# Fitting a Three-Helix Minibinder to a Mixed Polar and Apolar Strand Surface

The target is a PqqD family protein from Nocardioides. The site offers the edges and faces of its β-strands, and it poses a mixed chemical problem. Apolar or small residues such as Leu25, Ala23 and Ala30 call for close packing, yet charged ones sit beside them: Asp14, Glu15 and Glu18 are acidic, and Arg21 is basic. Tyr16 offers an aromatic ring, and the backbone from Ala30 to Ser34 can form hydrogen bonds. A binder must therefore bury greasy surface without stranding a charge.

Target sequence: MTTTARVRRLPVIDEYVEDGRSAVLVEGHALTLSEIATYVLSCLGEEWSAYDALVATVEAEVGAPAEGSTSEALEQVLRDLAGHRLVELDDSPVG

The starting binder has 87 residues and meets this surface mainly through helix 1, the loop after it, and helix 3.

Starting binder sequence: NSSEDERKKAIREFIWAIAKASSIEAPGLSPEDAIRRIRANEEAVKLLKILLEELKPDNEEEQRLYDFMQRLIKVLEKEIEELEKLQ

The predicted pose of the binder on its target:
Amino acid sequence: MTTTARVRRLPVIDEYVEDGRSAVLVEGHALTLSEIATYVLSCLGEEWSAYDALVATVEAEVGAPAEGSTSEALEQVLRDLAGHRLVELDDSPVG
Amino acid sequence: NSSEDERKKAIREFIWAIAKASSIEAPGLSPEDAIRRIRANEEAVKLLKILLEELKPDNEEEQRLYDFMQRLIKVLEKEIEELEKLQ
């Protein structure tokens, strides 16, 4: 992710959170999200957020991973969420 | 009472199992996989409707669970409809 990357949450039909995990309803199917994916979504709104700020927030709350960096782990979480159309990623250069 | 609490816990566990199974998208659009998914969703919808009739929400938490179950039924019915169009 570039230093200008941004992320925002996309709307869903419904969401049920239990014990730090969530079940999410989207058009045509349901999903279950891990504790970390649930937390990451809870940090996001419909407005764009800076990716670097999110990395710092996540690392402060849950600590660094055993392998690799928080940024690498968060990028994978966000790409998975984007694949389910739960978030939008904008990694374009700012013009 | 504890019997009612155990029933509600079983309902929540069933909802989680449905959501987890629905997370596994059918591979491609093979007719065989689509038929299996339709059958699974039809069974889940039948059981959810029975559970909704048994659940009498008495508080905000129970009402929230009730509302989520209603929306889950509609989501599964939509998937059935979409899969049937592909047959």

No experiment stands behind what follows: the structures and the effects on binding are all model predictions. Each step applies its changes to the template, meaning the best design so far.

Step 1. The changes are Arg12Lys + Arg64Leu + Val75Ala. In the template, Arg12 on helix 1 forms a salt bridge with the target's Glu18. On helix 3, Arg64 pairs with Asp14 and hydrogen-bonds to the backbone of Glu15, while Val75 packs against Leu25, Gly28 and His29. Under this triple variant, interaction with the target is predicted to be strongly disfavoured, and the template stands. The model finds no reliable placement, so no new contacts can be read. One likely factor is Arg64Leu, which removes a positive charge facing an acidic residue, but the three changes are not separated.

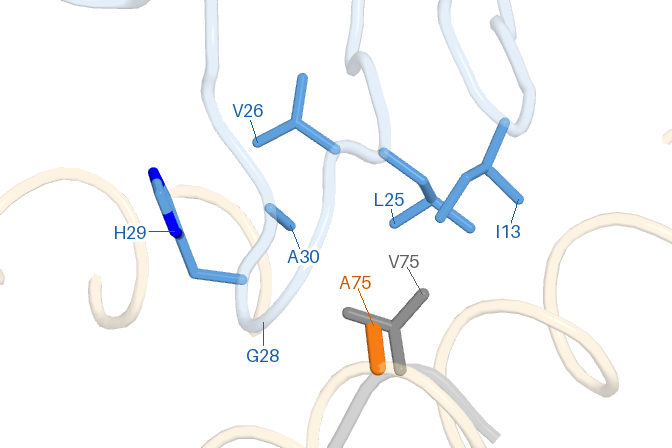
Close-up of Val75Ala, with the old side chain in grey, the new one in orange, and the target's Ile13, Leu25, Val26, Gly28, His29 and Ala30 in blue. In every panel, a dashed line is a polar contact in that particular model; a bond that most other predictions lack is treated as absent in the text.

Step 2. The changes are Lys20Ala + Glu79Met. Lys20, on helix 1, only grazes the target's Thr32; Glu79, on helix 3, lies against Gly28. When introduced into this binder, the pair is predicted to impair binding to the target, and the template is kept. Ala20 still grazes Thr32, and Met79 now rests on His29. Elsewhere, the binder's Ser22 loses its contact and hydrogen bond with Ala30, and Ser23 loses its bond to the backbone of Thr32. Neither new side chain accounts clearly for the decline.

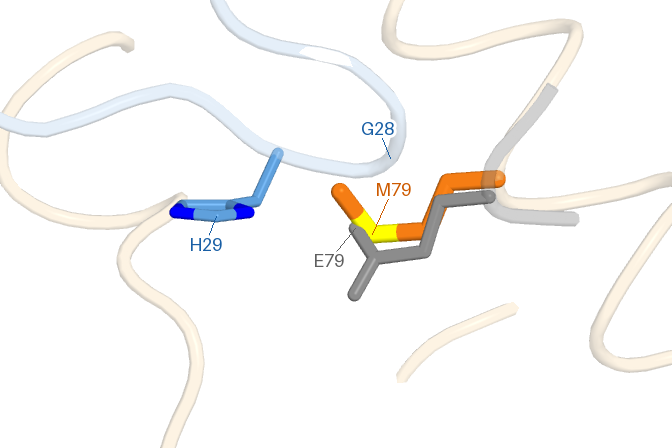
Close-up of Glu79Met beside the target's Gly28 and His29.

Step 3. The changes are Lys74Pro + Glu82Met, both on helix 3, at positions with no steady contact to the target. For this variant, the predicted affinity shows a gain, and both changes enter the template. Pro74 still makes no steady contact, Met82 brushes Gly28, and Ser23 no longer packs against Leu31. One faint touch is little to set against a lost contact, so the contacts leave the gain unexplained.

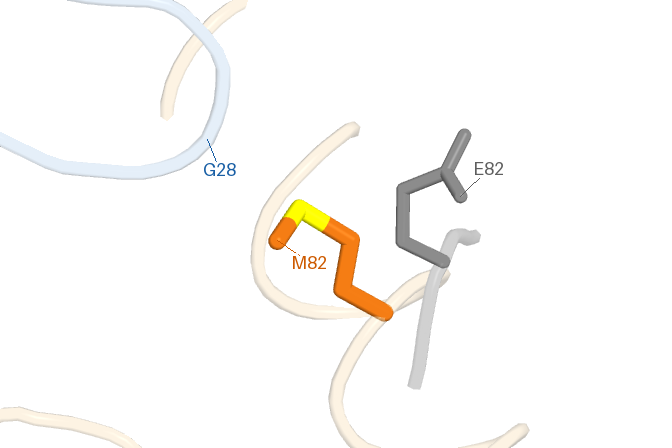
Close-up of Glu82Met beside the target's Gly28.

Step 4. The changes are Ala19Ser + Leu65Val + Phe68Val. Ala19, on helix 1, lies lightly near the target's Ala23, Ala30 and Thr32. On helix 3, Leu65 packs against Tyr16, and Phe68 reaches Asp14, Glu15, Tyr16, Ala23 and Leu25. Under this variant, interaction with the target is expected to be disfavoured by a wide margin, so the template is unchanged. The modelled pose is too uncertain to interpret. Valine is smaller than either residue it replaces on helix 3, so lost packing is a plausible cause.

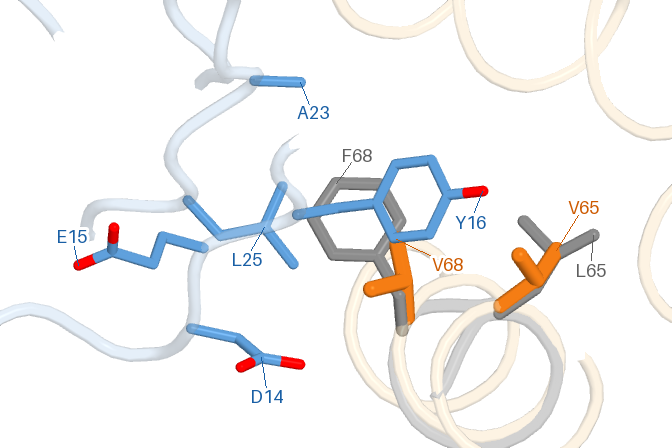
Close-up of Leu65Val and Phe68Val, laid onto the earlier design's pose, with the target's Asp14, Glu15, Tyr16, Ala23 and Leu25.

Step 5. The changes are Trp16Asn + Arg71Tyr. Trp16, on helix 1, hydrogen-bonds to the target's Glu18 and packs against Glu18, Arg21, Ser22, Ala23 and Thr32. Arg71, on helix 3, forms a salt bridge with Asp14. When introduced into this binder, the two changes are predicted to impair binding to the target severely; neither is kept. No trustworthy pose emerges. Asparagine is far smaller than tryptophan and tyrosine lacks arginine's charge, so either loss, or both, may contribute.

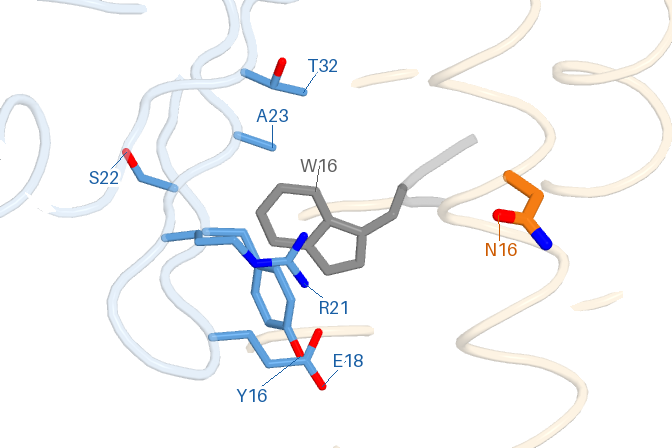
Close-up of Trp16Asn, laid onto the earlier design's pose, with the target's Tyr16, Glu18, Arg21, Ser22, Ala23 and Thr32.

Step 6. The changes are Ala19Tyr + Arg64Leu + Arg71Trp + Leu72Glu. In the current template Ala19 again sits lightly by Ala23, Ala30 and Thr32, Arg64 only skims Glu15 and Tyr16, Arg71 pairs with Asp14, and Leu72 packs against Leu25. For this variant, the predicted affinity shows a large loss, and the template carries on as before. The model cannot settle the complex. Leu72Glu would set a negative charge against an apolar leucine, a probable handicap, though its share cannot be isolated.

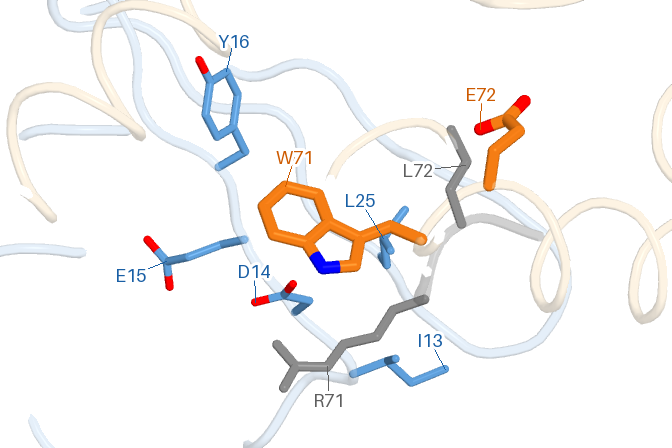
Close-up of Arg71Trp and Leu72Glu, laid onto the earlier design's pose, with the target's Ile13, Asp14, Glu15, Tyr16 and Leu25.

Step 7. The changes are Arg12Asn + Ser23Leu + Lys78Asn. Arg12 pairs with the target's Glu18, and Lys78, on helix 3, pairs with Glu27. Ser23, in the loop after helix 1, hydrogen-bonds through its backbone to the backbone of Ala30 and through its side chain to the backbone of Thr32. Under this variant, interaction with the target is predicted to be heavily disfavoured; nothing carries forward. The new contacts cannot be read with confidence. Two positive charges that faced acidic residues are gone, which probably matters.

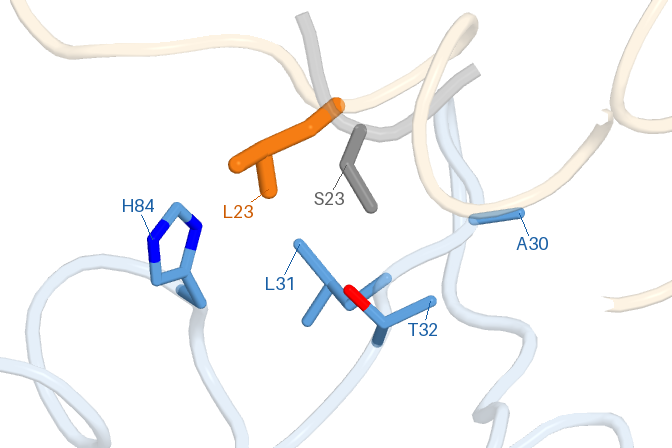
Close-up of Ser23Leu with the target's Ala30, Leu31, Thr32 and His84.

Step 8. The changes are Arg71Lys + Leu72Phe + Met82Ile, all on helix 3. Arg71 pairs with the target's Asp14, Leu72 packs against Leu25, and Met82 brushes Gly28. When introduced into this binder, the trio is predicted to improve binding to the target, and all three changes join the template. Lys71 still lies against Asp14, Ile82 still brushes Gly28, and Phe72 touches both Leu25 and Ala30. The larger apolar surface of phenylalanine is a reasonable, though unisolated, source of the gain.

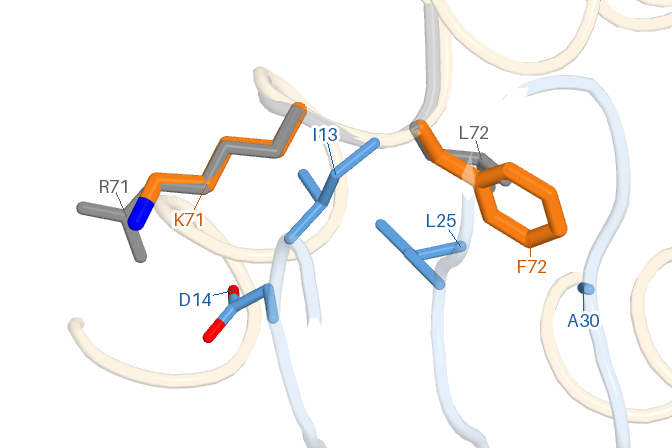
Close-up of Arg71Lys and Leu72Phe with the target's Ile13, Asp14, Leu25 and Ala30.

Step 9. The changes are Ala19Glu + Phe68Tyr. Ala19 sits lightly among the target's Ala23, Ala30, Leu31 and Thr32, and Phe68 keeps its broad contact from Asp14 to Leu25. For this variant, the predicted affinity shows a large loss, and the template holds. No dependable pose is found. Glu19 would bring a charge to a largely apolar pocket, which may be costly, but Phe68Tyr could also contribute.

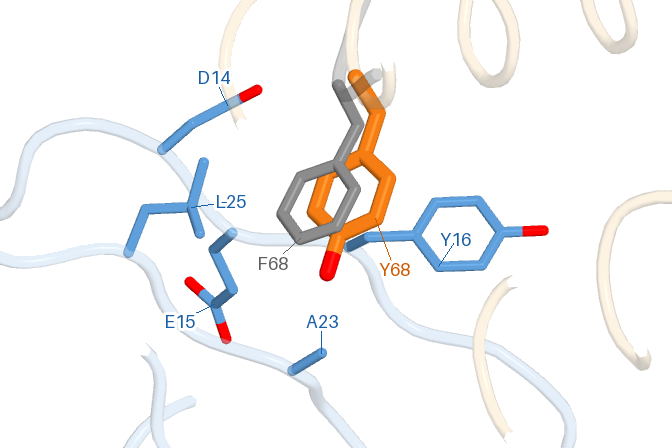
Close-up of Phe68Tyr, laid onto the earlier design's pose, with the target's Asp14, Glu15, Tyr16, Ala23 and Leu25.

Step 10. The changes are Ala19Leu + Lys78Arg. Ala19 has the same light contacts as before, and Lys78 packs against the target's Glu27 and Gly28. Under this variant, interaction with the target is expected to be strongly disfavoured, so both changes are dropped. Leu19 now packs against Ala23, but Arg78 has no steady contact. Trp16 loses Thr32, Ser22 loses Ala30, and the binder's Glu13 comes near the like-charged Glu18, while Ser23 gains packing on Ala30 and Leu31. The bulk of leucine may push helix 1 out of its best fit.

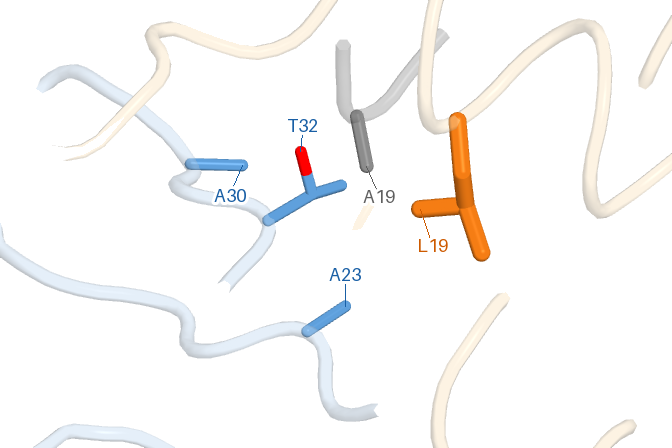
Close-up of Ala19Leu with the target's Ala23, Ala30 and Thr32.

Step 11. The changes are Arg64Tyr + Phe68Val + Val75Asn, all on helix 3. Arg64 pairs with the target's Asp14 and bonds to the backbone of Glu15, Phe68 covers the patch from Asp14 to Leu25, and Val75 packs against Leu25 and His29. When introduced into this binder, the three changes are predicted to impair binding to the target greatly, and the template remains. The predicted complex is not reliable enough to give contacts. The loss of charge at 64 and of apolar surface at 68 and 75 may all weigh on the result.

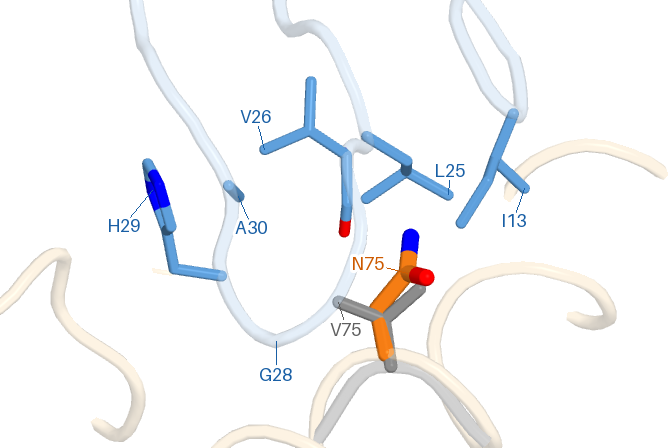
Close-up of Val75Asn, laid onto the earlier design's pose, with the target's Ile13, Leu25, Val26, Gly28, His29 and Ala30.

Step 12. The changes are Leu65Gln + Glu79Lys. Leu65 packs against the target's Tyr16, and Glu79 against Gly28. For this variant, the predicted affinity shows a loss, and the template is retained. Gln65 keeps the packing and adds a hydrogen bond to Tyr16, and Lys79 still lies on Gly28. The binder's Arg12 and Ile15 gain packing on Glu18 and Tyr16, but Ser23 loses its bond to Thr32 and Glu25 its contact with His29. The contacts are mixed and do not settle the cause.

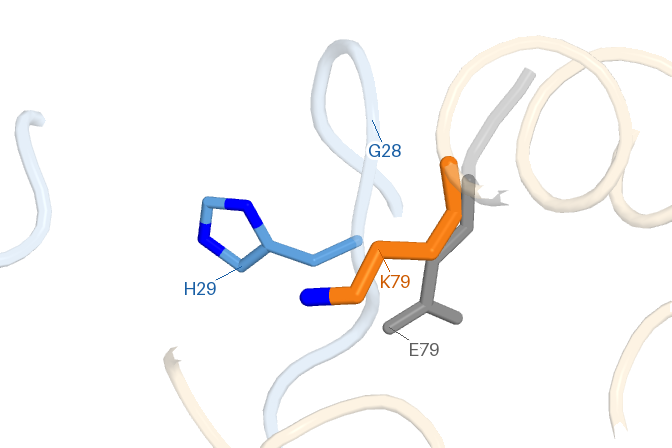
Close-up of Glu79Lys with the target's Gly28 and His29.

Step 13. The changes are Ser23Thr + Phe68Tyr + Glu79Asp. Ser23 makes its two hydrogen bonds to Ala30 and Thr32, Phe68 its broad contact, and Glu79 its packing on Gly28. Under this variant, interaction with the target is predicted to be disfavoured, again by a large margin, and the template stays. Thr23 packs on Leu31 but loses both bonds, Asp79 has no steady contact, and Glu25 loses a hydrogen bond to His29. Tyr68 touches the same five residues as Phe68, so contacts alone show no fault there; its added polar hydroxyl may still suit this patch poorly.

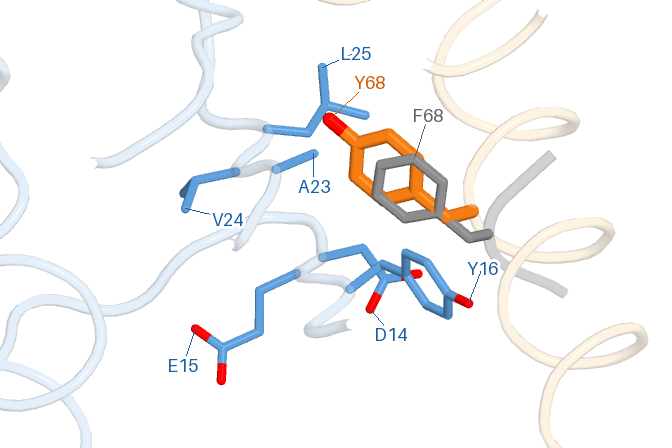
Close-up of Phe68Tyr with the target's Asp14, Glu15, Tyr16, Ala23, Val24 and Leu25.

Step 14. The changes are Lys20Leu + Asp67Val + Glu79Asp. Lys20 packs against the target's Thr32 but sits near the like-charged Arg21, Asp67 skims Asp14, and Glu79 packs on Gly28. When introduced into this binder, the set is predicted to have about no effect on binding to the target, so the template is left as it is. Leu20, Val67 and Asp79 make only light contacts, and Ser23 and Glu25 lose their hydrogen bonds. Relief of like-charge repulsion at 20 and 67 may offset those losses.

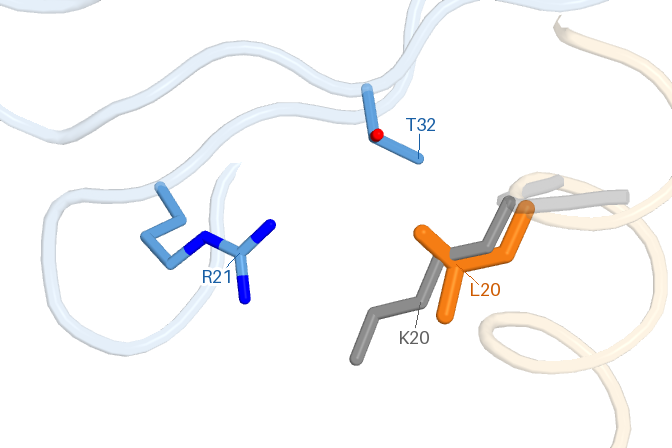
Close-up of Lys20Leu with the target's Arg21 and Thr32.

Step 15. The changes are Lys20Phe + Phe68Arg. Lys20 again lies on Thr32 near Arg21, and Phe68 spans the target's Asp14, Glu15, Tyr16, Ala23 and Leu25. For this variant, the predicted affinity shows a large loss, and neither change is adopted. The model gives no firm pose. Arg68 would place a charge where an aromatic ring met Ala23 and Leu25, a likely penalty despite the acidic residues nearby.

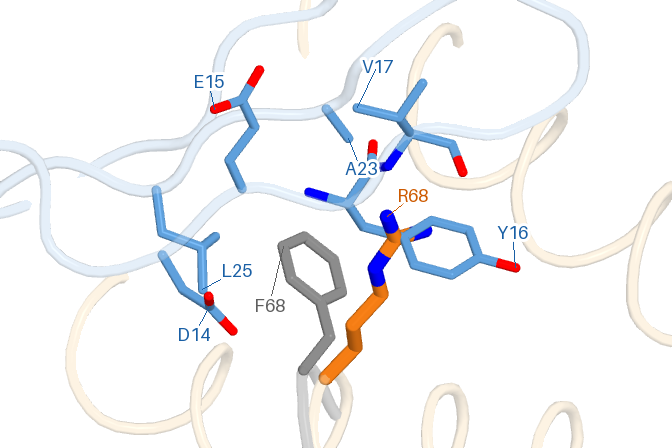
Close-up of Phe68Arg, laid onto the earlier design's pose, with the target's Asp14, Glu15, Tyr16, Val17, Ala23 and Leu25.

Step 16. The changes are Ser22Tyr + Ser23Leu + Leu65Tyr. Ser22 hydrogen-bonds to the backbone of the target's Ala30, Ser23 bonds to Ala30 and Thr32, and Leu65 packs on Tyr16. Under this variant, interaction with the target is expected to be markedly disfavoured, and the template persists. Tyr22 finds no steady contact, Leu23 packs on Ala30, Leu31 and Thr32, and Tyr65 stays on Tyr16. Arg12 gains a hydrogen bond to Tyr16, but Trp16 loses Arg21, Ser22 and Thr32. The added bulk at 22 and 23 may disturb how helix 1 sits.

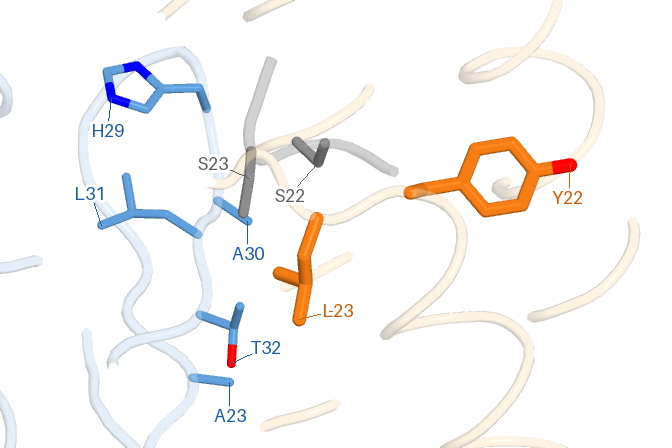
Close-up of Ser22Tyr and Ser23Leu with the target's Ala23, His29, Ala30, Leu31 and Thr32.

Step 17. The changes are Ile15Phe + Ser23Ala + Glu61Asp + Ile82Met. Ile15 and Glu61 have no steady contact, Ser23 makes its bonds to Ala30 and Thr32, and Ile82 brushes Gly28. When introduced into this binder, the four changes are predicted to improve binding to the target, and all of them enter the template. Phe15 now packs on Tyr16, and Ala23 on Ala30 and Leu31. The binder's Ile24 gains a backbone-to-backbone bond with Ala30 and packing on His29 and Leu31, though Ser22 loses Ala30 and Trp16 loses Thr32. Asp61 and Met82 change little. The new aromatic contact at 15 probably helps, but its share is unknown.

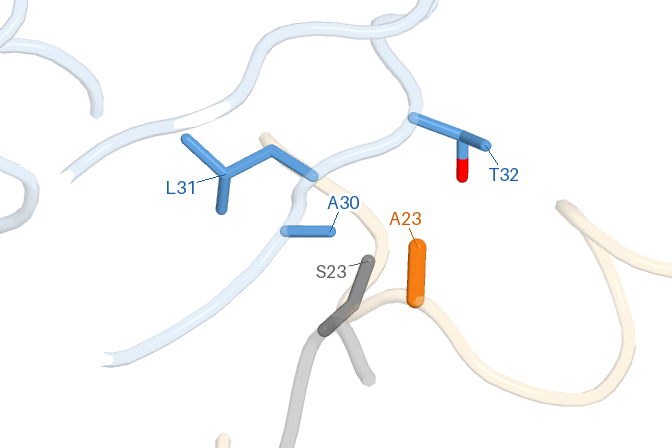
Close-up of Ser23Ala with the target's Ala30, Leu31 and Thr32.

Step 18. The changes are Glu25Gly + Ala26Thr + Glu79Asp. Glu25 and Ala26 belong to a short binder strand: Glu25 skims Thr32, while Ala26 bonds backbone to backbone with the target's Thr32 and Ser34. Glu79 packs on His29. For this variant, the predicted affinity shows a loss, and the template is final. Gly25 and Thr26 have no steady contact, Asp79 only brushes Gly28, and Ile24 loses its bond to Ala30, although Lys78 gains a salt bridge with Glu27. Glycine's flexibility may loosen the strand.

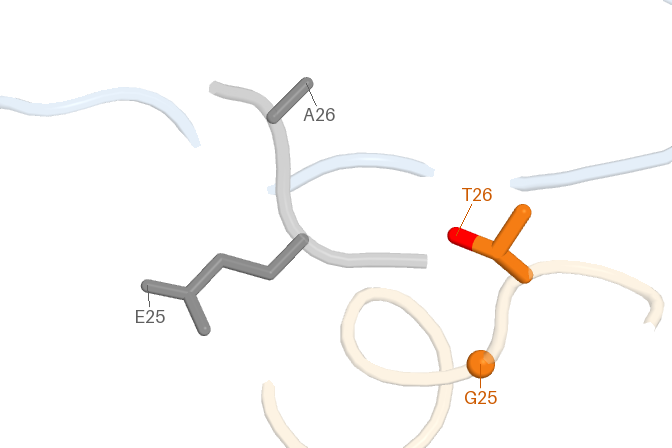
Close-up of Glu25Gly and Ala26Thr, with the old binder laid onto the new pose and no target residue close enough to be drawn.

The best design is therefore the template from step 17. It carries Ile15Phe, Ser23Ala, Glu61Asp, Arg71Lys, Leu72Phe, Lys74Pro and Glu82Met, and it is predicted to bind far better than the starting binder.

Final binder sequence: NSSEDERKKAIREFFWAIAKASAIEAPGLSPEDAIRRIRANEEAVKLLKILLEELKPDNEDEQRLYDFMQKFIPVLEKEIEMLEKLQ

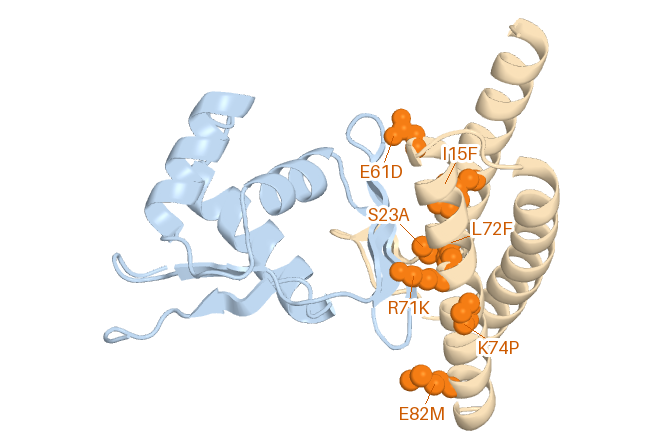
The whole final complex, with the target in pale blue, the binder in pale orange, and the side chains that differ from the start as orange spheres.

What does this target want from a binder? The predictions favor an apolar core on helix 3. Phe68 sits at its centre, and every set of changes that replaced it, with valine, tyrosine or arginine, fared far worse. Leu65, Phe72 and Val75 extend this core over Tyr16, Leu25, Ala30 and His29, and polar or smaller substitutes there appeared only in losing sets. Around the core, positive charge suits the acidic residues: Arg12 toward Glu18, Arg64 toward Asp14, and arginine or lysine at 71, also toward Asp14. On helix 1, Trp16 is best left large and aromatic, Phe15 adds a ring against Tyr16, and position 19 appears to need small alanine, since serine, leucine, tyrosine and glutamate all came in sets that did far worse. Position 23 seems to accept serine or alanine, but not leucine or threonine. Residues 24 to 26 should keep their backbone free to pair with the target's strand. Position 20 is more tolerant, as leucine there came in a set at parity. Nearly all these changes were tested in company, so each lesson is a well-supported suspicion, not a proven rule.